Sequence variants of a nanobody designed against a Pseudomonas RNA-directed DNA polymerase

The target is an RNA-directed DNA polymerase from Pseudomonas, possibly a single domain of it: MSLGRLRDRLRGLLRRARGCKMANVIERINPVLRGWAGYFKLSQSKRPLEELDGWVRHKLRCVVWRQWKQPATRVRNLMRLGLSEARASKSASNGRGPWWNSGAAHMNQALPKKLWDRLGLVSILDAINRLSRIT

The starting binder is a nanobody, numbered sequentially rather than by an antibody scheme: QVQLQESGGGLVQPGGSLRLSCAASGFTVDDGVMSWVRQAPGEGREWVSSIAPALGFTWYADSVKGRFTIARDNVKNTLYLLMDSLKSDDTAVYYCAKSKSMAYPDEFAYWGQGTQVTVSS

Structure prediction before any mutation:
């Protein structure tokens, strides 16, 4: 089993989860992430797993960006998530696609890592560390 | 000035229902993350439920999942907790709270004064 196959599995789940509430999306992908954490627990390299965790968050930000659809909705929700009106307006109408916007500063500020942790998103690295603890 | 005021608590029998309200001023209830937190006598504060309207996300502690529903009304700028199938363990003071920021969703910057819920056995 490789990281490429894990990414392909997650792409399929995320594609099929279009139109789903984010809580349901997280519930669908978490078992896959936990299962792969068990598979990779003896891995000597952590960097590819760290990059995968970041990729998962980036993909989820894409789902959120697509669900907002319209620039006015994007402005409103970015402001609800703490951006100034000026930054939200500039970001919502920049002509870039969902992947670019989801990797950009405005979406990383709006949807930071601690929020995803609080919403219950599994981190493969954190799950591996928990499985490997002596205590 | 940010203010939160809870109401709707009271005495109910086990299996009963209550709706708690939290009137907000100084911000909209759609901003950031809003939460309900409770504190039983002699115990620490226990998180109950949260809502992040920009994400369409609600979530609950395991102890209340399936029995409680968090909601809000933008017109009245009010957060709600609909409590069904109440048990004696649900007896507590219930607070509404607003998170400090999206970067610190578990740190609450503003609290109401609380409303007492008592479930008599």
């Amino acid at each position: 089993m490789s990281l490429g196959r894990l990414r392909d599995r997650l792409r399929g789940l995320l594609r099929r989860a279009r139109g789903c509430k984010m809580a349901n999306v997280i519930e669908r992908i978490n078992p896959v992430l936990r299962g792969w954490a068990g598979y990779f627990k003896l891995s000597q390299s952590k960097r590819p797993l760290e990059e995968l965790d970041g990729w998962v968050r980036h993909k989820l930000r894409c789902v959120v960006w697509r669900q907002w659809k319209q620039p006015a909705t994007r402005v409103r929700n970015l402001m609800r998530l703490g951006l100034s009106e000026a930054r939200a307006s500039k970001s919502a109408s920049n002509g870039r696609g969902p992947w670019w916007n989801s990797g950009a500063a405005h979406m990383n500020q709006a949807l930071p890592k601690k929020l995803w942790d609080r919403l219950g998103l599994v981190s493969i690295l954190d799950a591996i560390n928990r499985l490997s603890r002596i205590t | 000035q940010v203010q939160l005021q809870e109401s709707g608590g009271g005495l109910v029998q086990p299996g009963g229902s209550l709706r708690l309200s939290c009137a907000a001023s100084g911000f909209t209830v759609d901003d950031g993350v809003m939460s309900w937190v409770r504190q039983a006598p002699g115990e620490g504060r226990e998180w109950v439920s949260s809502i992040a309207p920009a994400l369409g996300f609600t979530w609950y502690a395991d102890s209340v999942k399936g029995r409680f529903t968090i909601a809000r009304d933008n017109v009245k700028n009010t957060l709600y907790l609909l409590m069904d199938s109440l048990k004696s363990d649900d007896t507590a003071v219930y607070y509404c709270a607003k998170s400090k920021s999206m970067a610190y969703p578990d740190e609450f910057a503003y609290w109401g004064q609380g409303t007492q819920v008592t479930v008599s056995s």

All structures and binding effects described here are inferred by computation, not measured.

The first trial makes the mutation G56D in the binder's CDR2, and the prediction is that it greatly strengthens binding. The glycine has no stable contact, whereas the aspartate grazes target K21, and binder W59 gains a hydrogen bond to the backbone of target R118. Charge attraction and a less flexible loop may both contribute. G56D is kept, and this variant becomes the parent, the best design so far and the basis for further mutation.

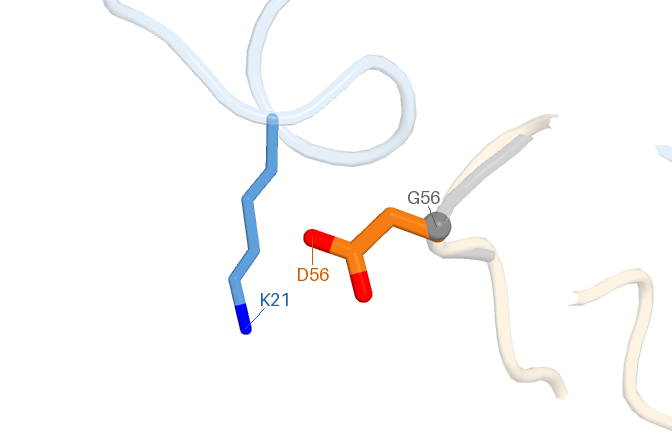
G56D beside target K21, with the old side chain in gray, the new in orange and the target in blue. These views use one predicted model apiece and draw its polar contacts as dashes; a bond that most other predictions lack is treated as absent in the text.

The P105W+D106Q variant, altered in CDR3, is predicted to bind far less strongly than the parent. Binder P105 normally rests against target K114, L115 and R118, while binder D106 forms a salt bridge with that arginine. The variant cannot be placed reliably on the target. Exchanging a compact proline for a bulky ring, removing the charge, or both could be responsible, and neither mutation is kept.

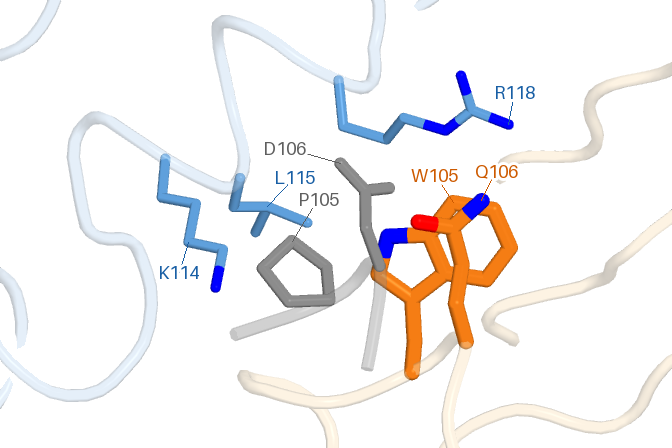
P105W+D106Q with target K114, L115 and R118.

When F57Y is introduced into CDR2, the modelled complex is far weaker. The parent's phenylalanine lies in a nonpolar patch formed by target M22, A23, I26 and L119, and with tyrosine no dependable binding mode emerges. The only addition is a hydroxyl, which suggests that the patch lacks either room or a hydrogen-bonding partner for it. The parent stands.

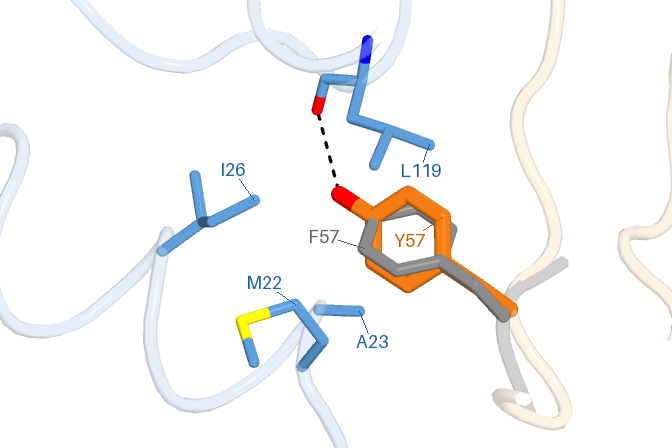
F57Y with target M22, A23, I26 and L119.

The expectation for F57L is that it greatly weakens binding. Leucine still meets target M22, A23 and L119 but no longer reaches I26. Binder S50 and W59 also lose their hydrogen bonds to target R118, and binder P105 leaves target L115, although binder L55 gains contact with target L81. Hydrophobicity alone appears insufficient without the reach and flat shape of phenylalanine, which is retained.

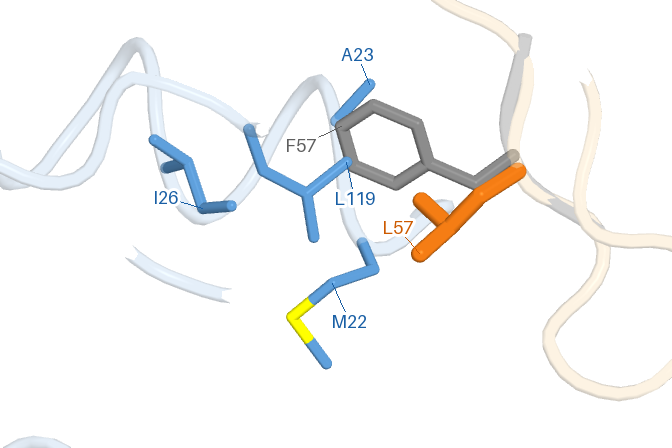
F57L with target M22, A23, I26 and L119.

In the predictions, the W59T variant seems to bind about as strongly as the parent. This CDR2 tryptophan lies against target R118 and L119 and donates a hydrogen bond to the arginine's backbone. Threonine only skims these residues, and the bond from binder S50 to target R118 also disappears. The contacts do not explain why the losses cost so little. With no gain, the mutation is not adopted.

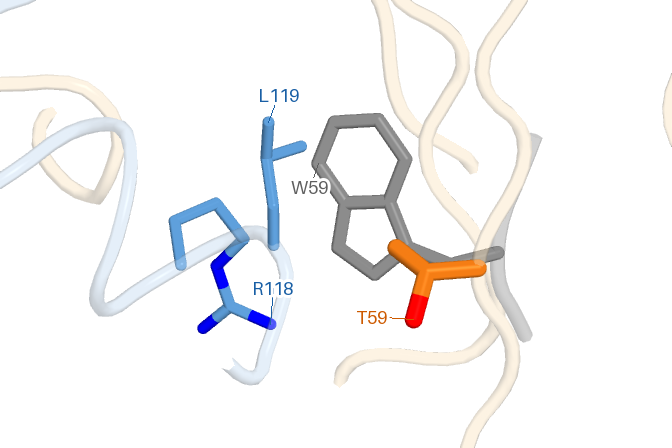
W59T with target R118 and L119.

With W59Y in place, the computed complex is weaker. Tyrosine preserves the packing against target R118 and L119 but lacks the backbone hydrogen bond. That loss cannot be the whole explanation, since threonine gives up the same bond without evident cost. The chemically closer substitute is thus not necessarily the safer one, and tryptophan stays.

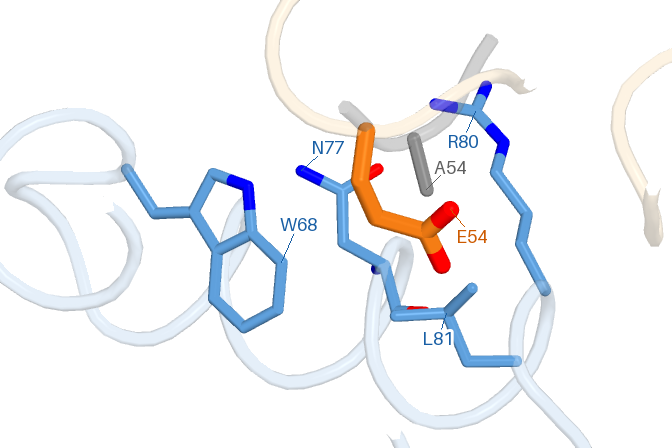
W59Y with target R118 and L119.

The CDR2 mutation A54E is expected to weaken binding severely. The alanine nestles among target N77, R80 and L81, with its backbone hydrogen-bonded to target W68. Glutamate might seem a natural partner for the arginine, but the variant finds no convincing placement. The site is probably too confined for a longer, charged side chain, and the mutation is dropped.

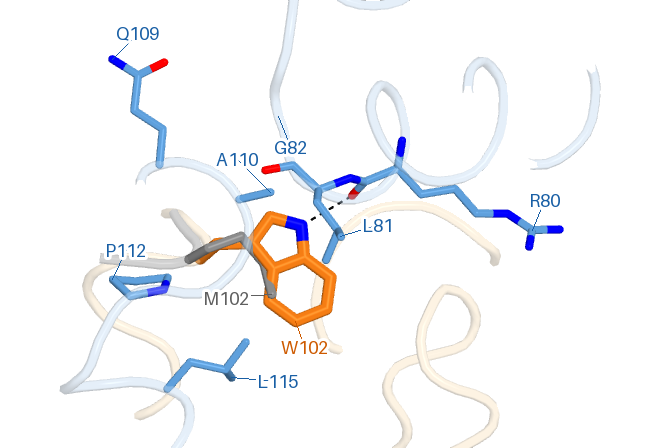
A54E, laid onto the parent's pose, with target W68, N77, R80 and L81.

The D31S+M102W variant is modelled as binding much less strongly than the parent. Binder D31, in CDR1, only brushes target R80, whereas binder M102, in CDR3, fits against target L81, P112 and L115. The variant's orientation is too uncertain for contacts to be assigned. Crowding by the rigid tryptophan is plausible, but its effect cannot be separated from that of D31S. Both are discarded.

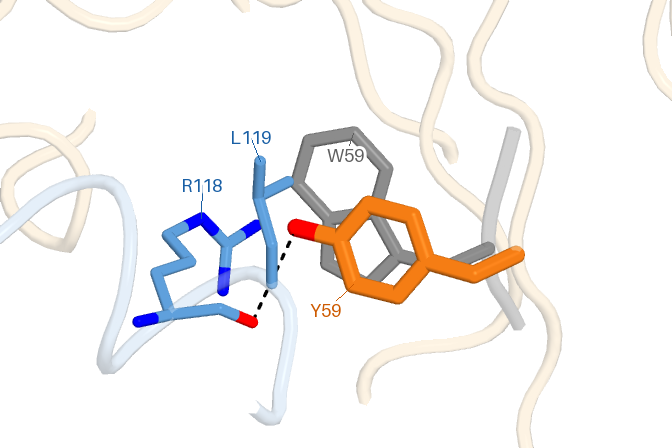
M102W with target residues including L81, P112 and L115.

When T28S+F108Y is introduced, the predicted complex is tighter. Binder position 28, in CDR1, makes no lasting contact with either side chain. In CDR3, binder F108 also lacks a stable contact, but tyrosine forms a hydrogen bond to target R118. Here, unlike at position 57, an added hydroxyl finds a polar partner. This may explain the gain, although neither mutation is tested alone. Both pass into the new parent.

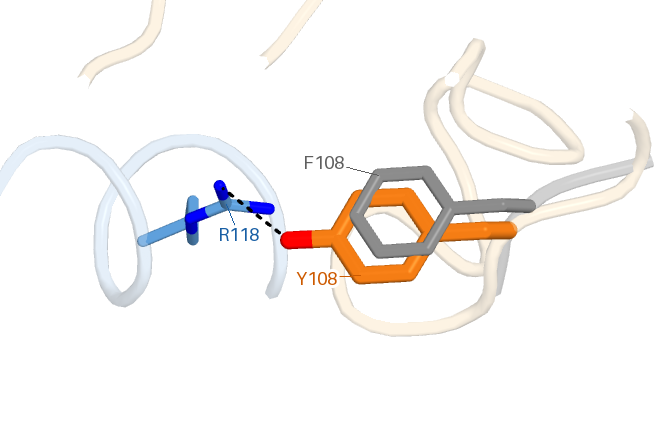
F108Y with target R118.

The prediction for F57L+M102Q is a large loss of binding. Glutamine keeps the methionine's contacts with target L81, P112 and L115 and adds hydrogen bonds to the backbone of target L81 and A110. Leucine again falls short of target I26, while binder W59 loses its bond to target R118 and binder P105 its contact with target L115. Because F57L alone is already very damaging, the result shows only that glutamine does not rescue it. The pair is set aside.

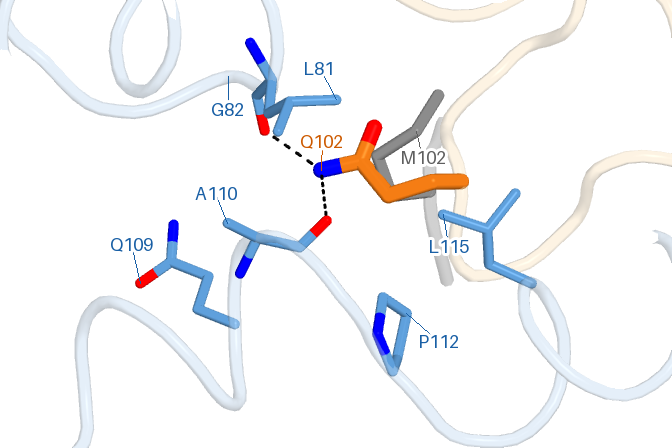
M102Q with target residues including L81, A110, P112 and L115.

The A52V variant appears, by computation, to bind more strongly than the parent. Alanine at this CDR2 position has no consistent contact, while valine just reaches target L81 and L119. The branched side chain may fill a little space beside these leucines or steady its own loop, though such light contacts leave the cause uncertain. A52V is carried forward.

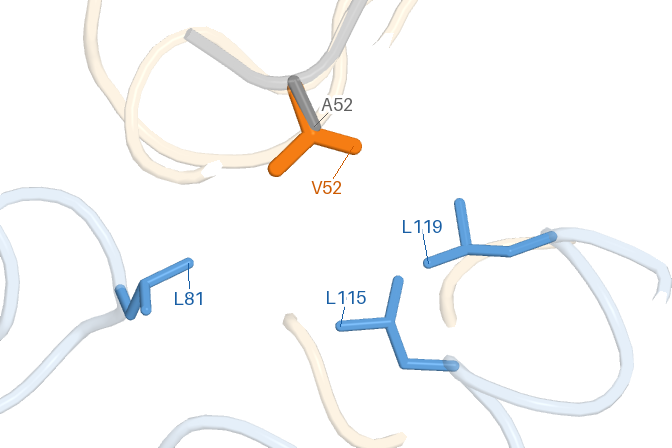
A52V with target L81, L115 and L119.

Once M102A+D106G is introduced, the modelled complex is weaker. Alanine keeps only glancing contact with target L81, A110, P112 and L115, in place of the methionine's firmer packing. Binder D106 makes only marginal contact with target R118 in this parent, as does the glycine. Reduced packing is a likely cause, but lost charge or a more flexible CDR3 could contribute. The parent is unchanged.

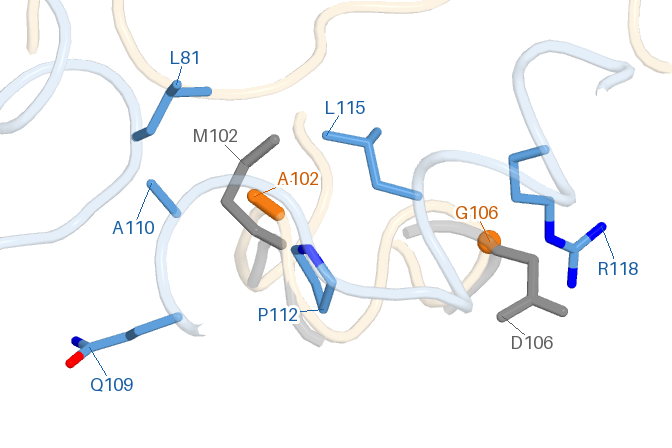
M102A+D106G with target residues including L81, P112, L115 and R118.

The combination M34V+M102A is expected to weaken binding. Binder position 34, in CDR1, has no persistent target contact before or after, and the alanine again loosens the packing against target L81, P112 and L115. Its presence in two unfavorable pairs suggests that alanine is too small at position 102, although it is never isolated and M34V could act within the nanobody fold. Neither mutation is retained.

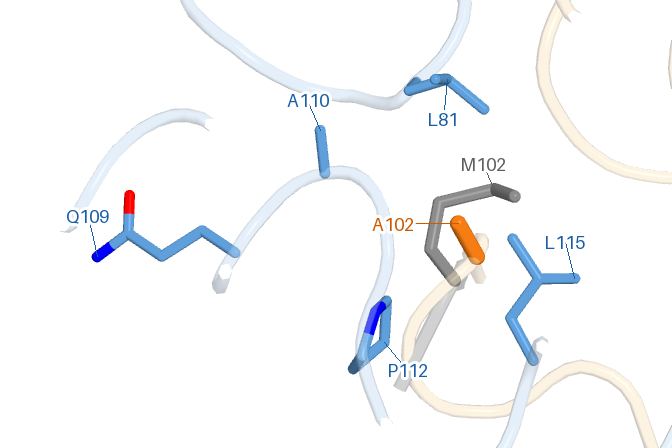
M102A with target L81, Q109, A110, P112 and L115.

The A54H variant is computed to bind far less strongly than the parent. Histidine remains against target N77, R80 and L81, but the backbone bond to target W68 is gone. So are the salt bridge from binder D30 to target R80 and the contacts of binder W47 and L55 with target R118 and V64, respectively. A new salt bridge from binder D56 to target K21 does not compensate, nor does new packing of binder L55 and F57 against target L81 and L115. The ring seems to shift the whole interface, and alanine is kept.

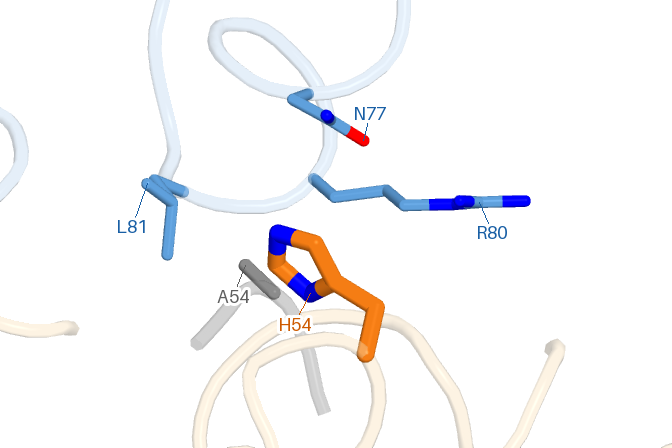
A54H with target N77, R80 and L81.

When A54W+A103Q is introduced, the predicted complex is much weaker. Binder A103, in CDR3, only skirts target P112 and K114, while binder A54 sits closely against target N77, R80 and L81. No reliable arrangement is found for the variant. Tryptophan probably overfills the site, in keeping with glutamate and histidine, but an effect of A103Q cannot be excluded. The pair is rejected.

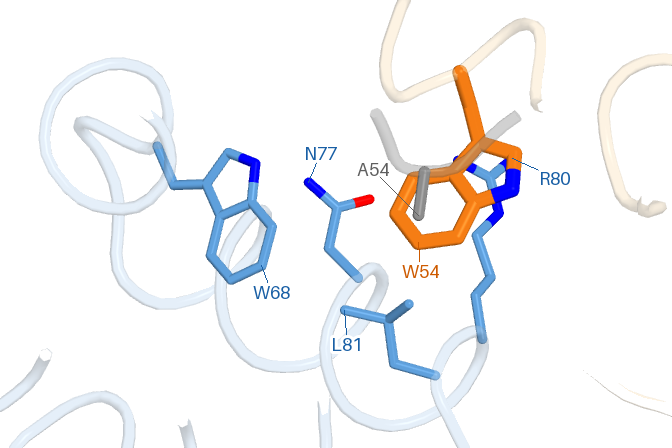
A54W with target W68, N77, R80 and L81.

The expectation for P53A is that it leaves binding essentially unchanged. This CDR2 proline lightly touches target R80, and alanine has no stable contact. Neither the touch nor the ring's restraint on the backbone appears essential, in contrast to the strict demands on the neighboring position. The parent keeps its proline.

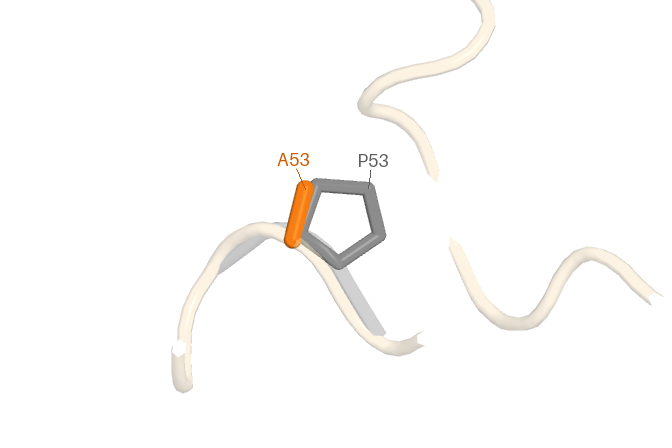
P53A, with no target residue near enough to be drawn.

The M102T variant is predicted to bind about as strongly as the parent. Threonine maintains the packing against target L81, P112 and L115 and adds hydrogen bonds to the backbone of target Q109 and A110. A shorter residue thus seems acceptable if it still covers this patch, with the new bonds perhaps offsetting the cost of burying a hydroxyl. Methionine remains in the parent.

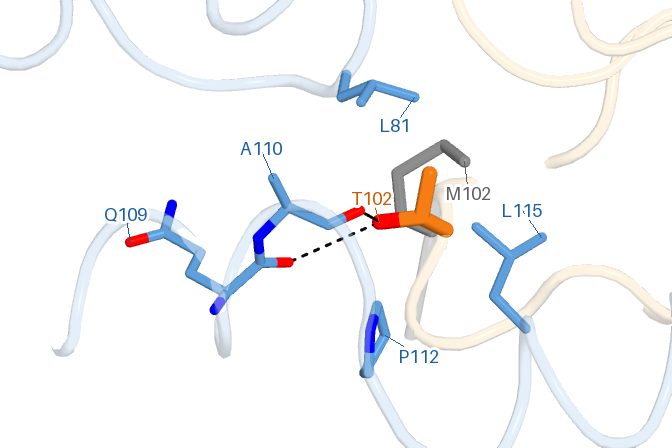
M102T with target L81, Q109, A110, P112 and L115.

With D30Q introduced into CDR1, the modelled complex is about as tight as before. Aspartate forms a salt bridge with target R80, and glutamine lies against the same residue with a hydrogen bond instead. A neutral polar partner apparently serves this arginine about as well as a charged one. The mutation is not taken up.

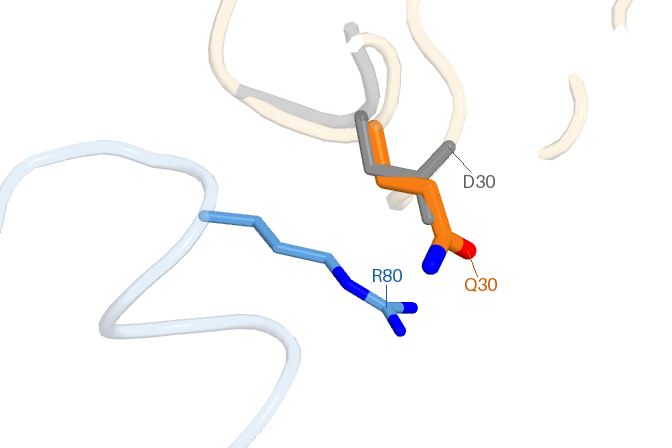
D30Q with target R80.

The best design overall carries T28S+A52V+G56D+F108Y and is predicted to bind far more strongly than the starting nanobody, through a confidently modelled interface. Its sequence is: QVQLQESGGGLVQPGGSLRLSCAASGFSVDDGVMSWVRQAPGEGREWVSSIVPALDFTWYADSVKGRFTIARDNVKNTLYLLMDSLKSDDTAVYYCAKSKSMAYPDEYAYWGQGTQVTVSS

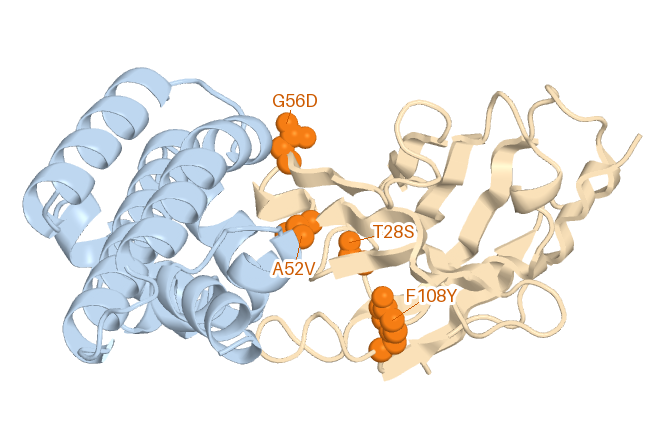
The whole final complex, with the target in pale blue, the binder in pale orange and the side chains that differ from the start as orange spheres.

For this target, the predictions favor a closely fitted, largely nonpolar CDR2. Binder position 54 needs a small residue, alanine among those tried, to sit against target N77, R80 and L81 and preserve the backbone bond to target W68. Binder position 57 is best served by phenylalanine, which spans target M22, A23, I26 and L119. Between them, binder L55 covers target V64 and L111, though it is never varied. Valine at binder position 52 and aspartate at 56 each improve predicted binding with only light contact. In CDR3, position 102 calls for a side chain that packs against target L81, P112 and L115, as methionine and threonine do.

Around this core, the predictions favor partners for the target's arginines. Target R80 takes a backbone hydrogen bond with binder G32 and accepts either aspartate or glutamine at binder position 30. Target R118 is surrounded by binder W47, S50, W59 and P105, although threonine can replace W59. Tyrosine at binder position 108 is supported only together with T28S, and its bond to target R118 is not among the firm contacts of the final model.

The changes to avoid in the binder are larger residues at position 54, tyrosine or leucine at 57, and tyrosine at 59. Paired mutations argue less directly against alanine or tryptophan at 102, and against making P105W and D106Q together. Overall, the predictions favor preserving the closely packed positions and making modest additions where the binder does not yet engage the target.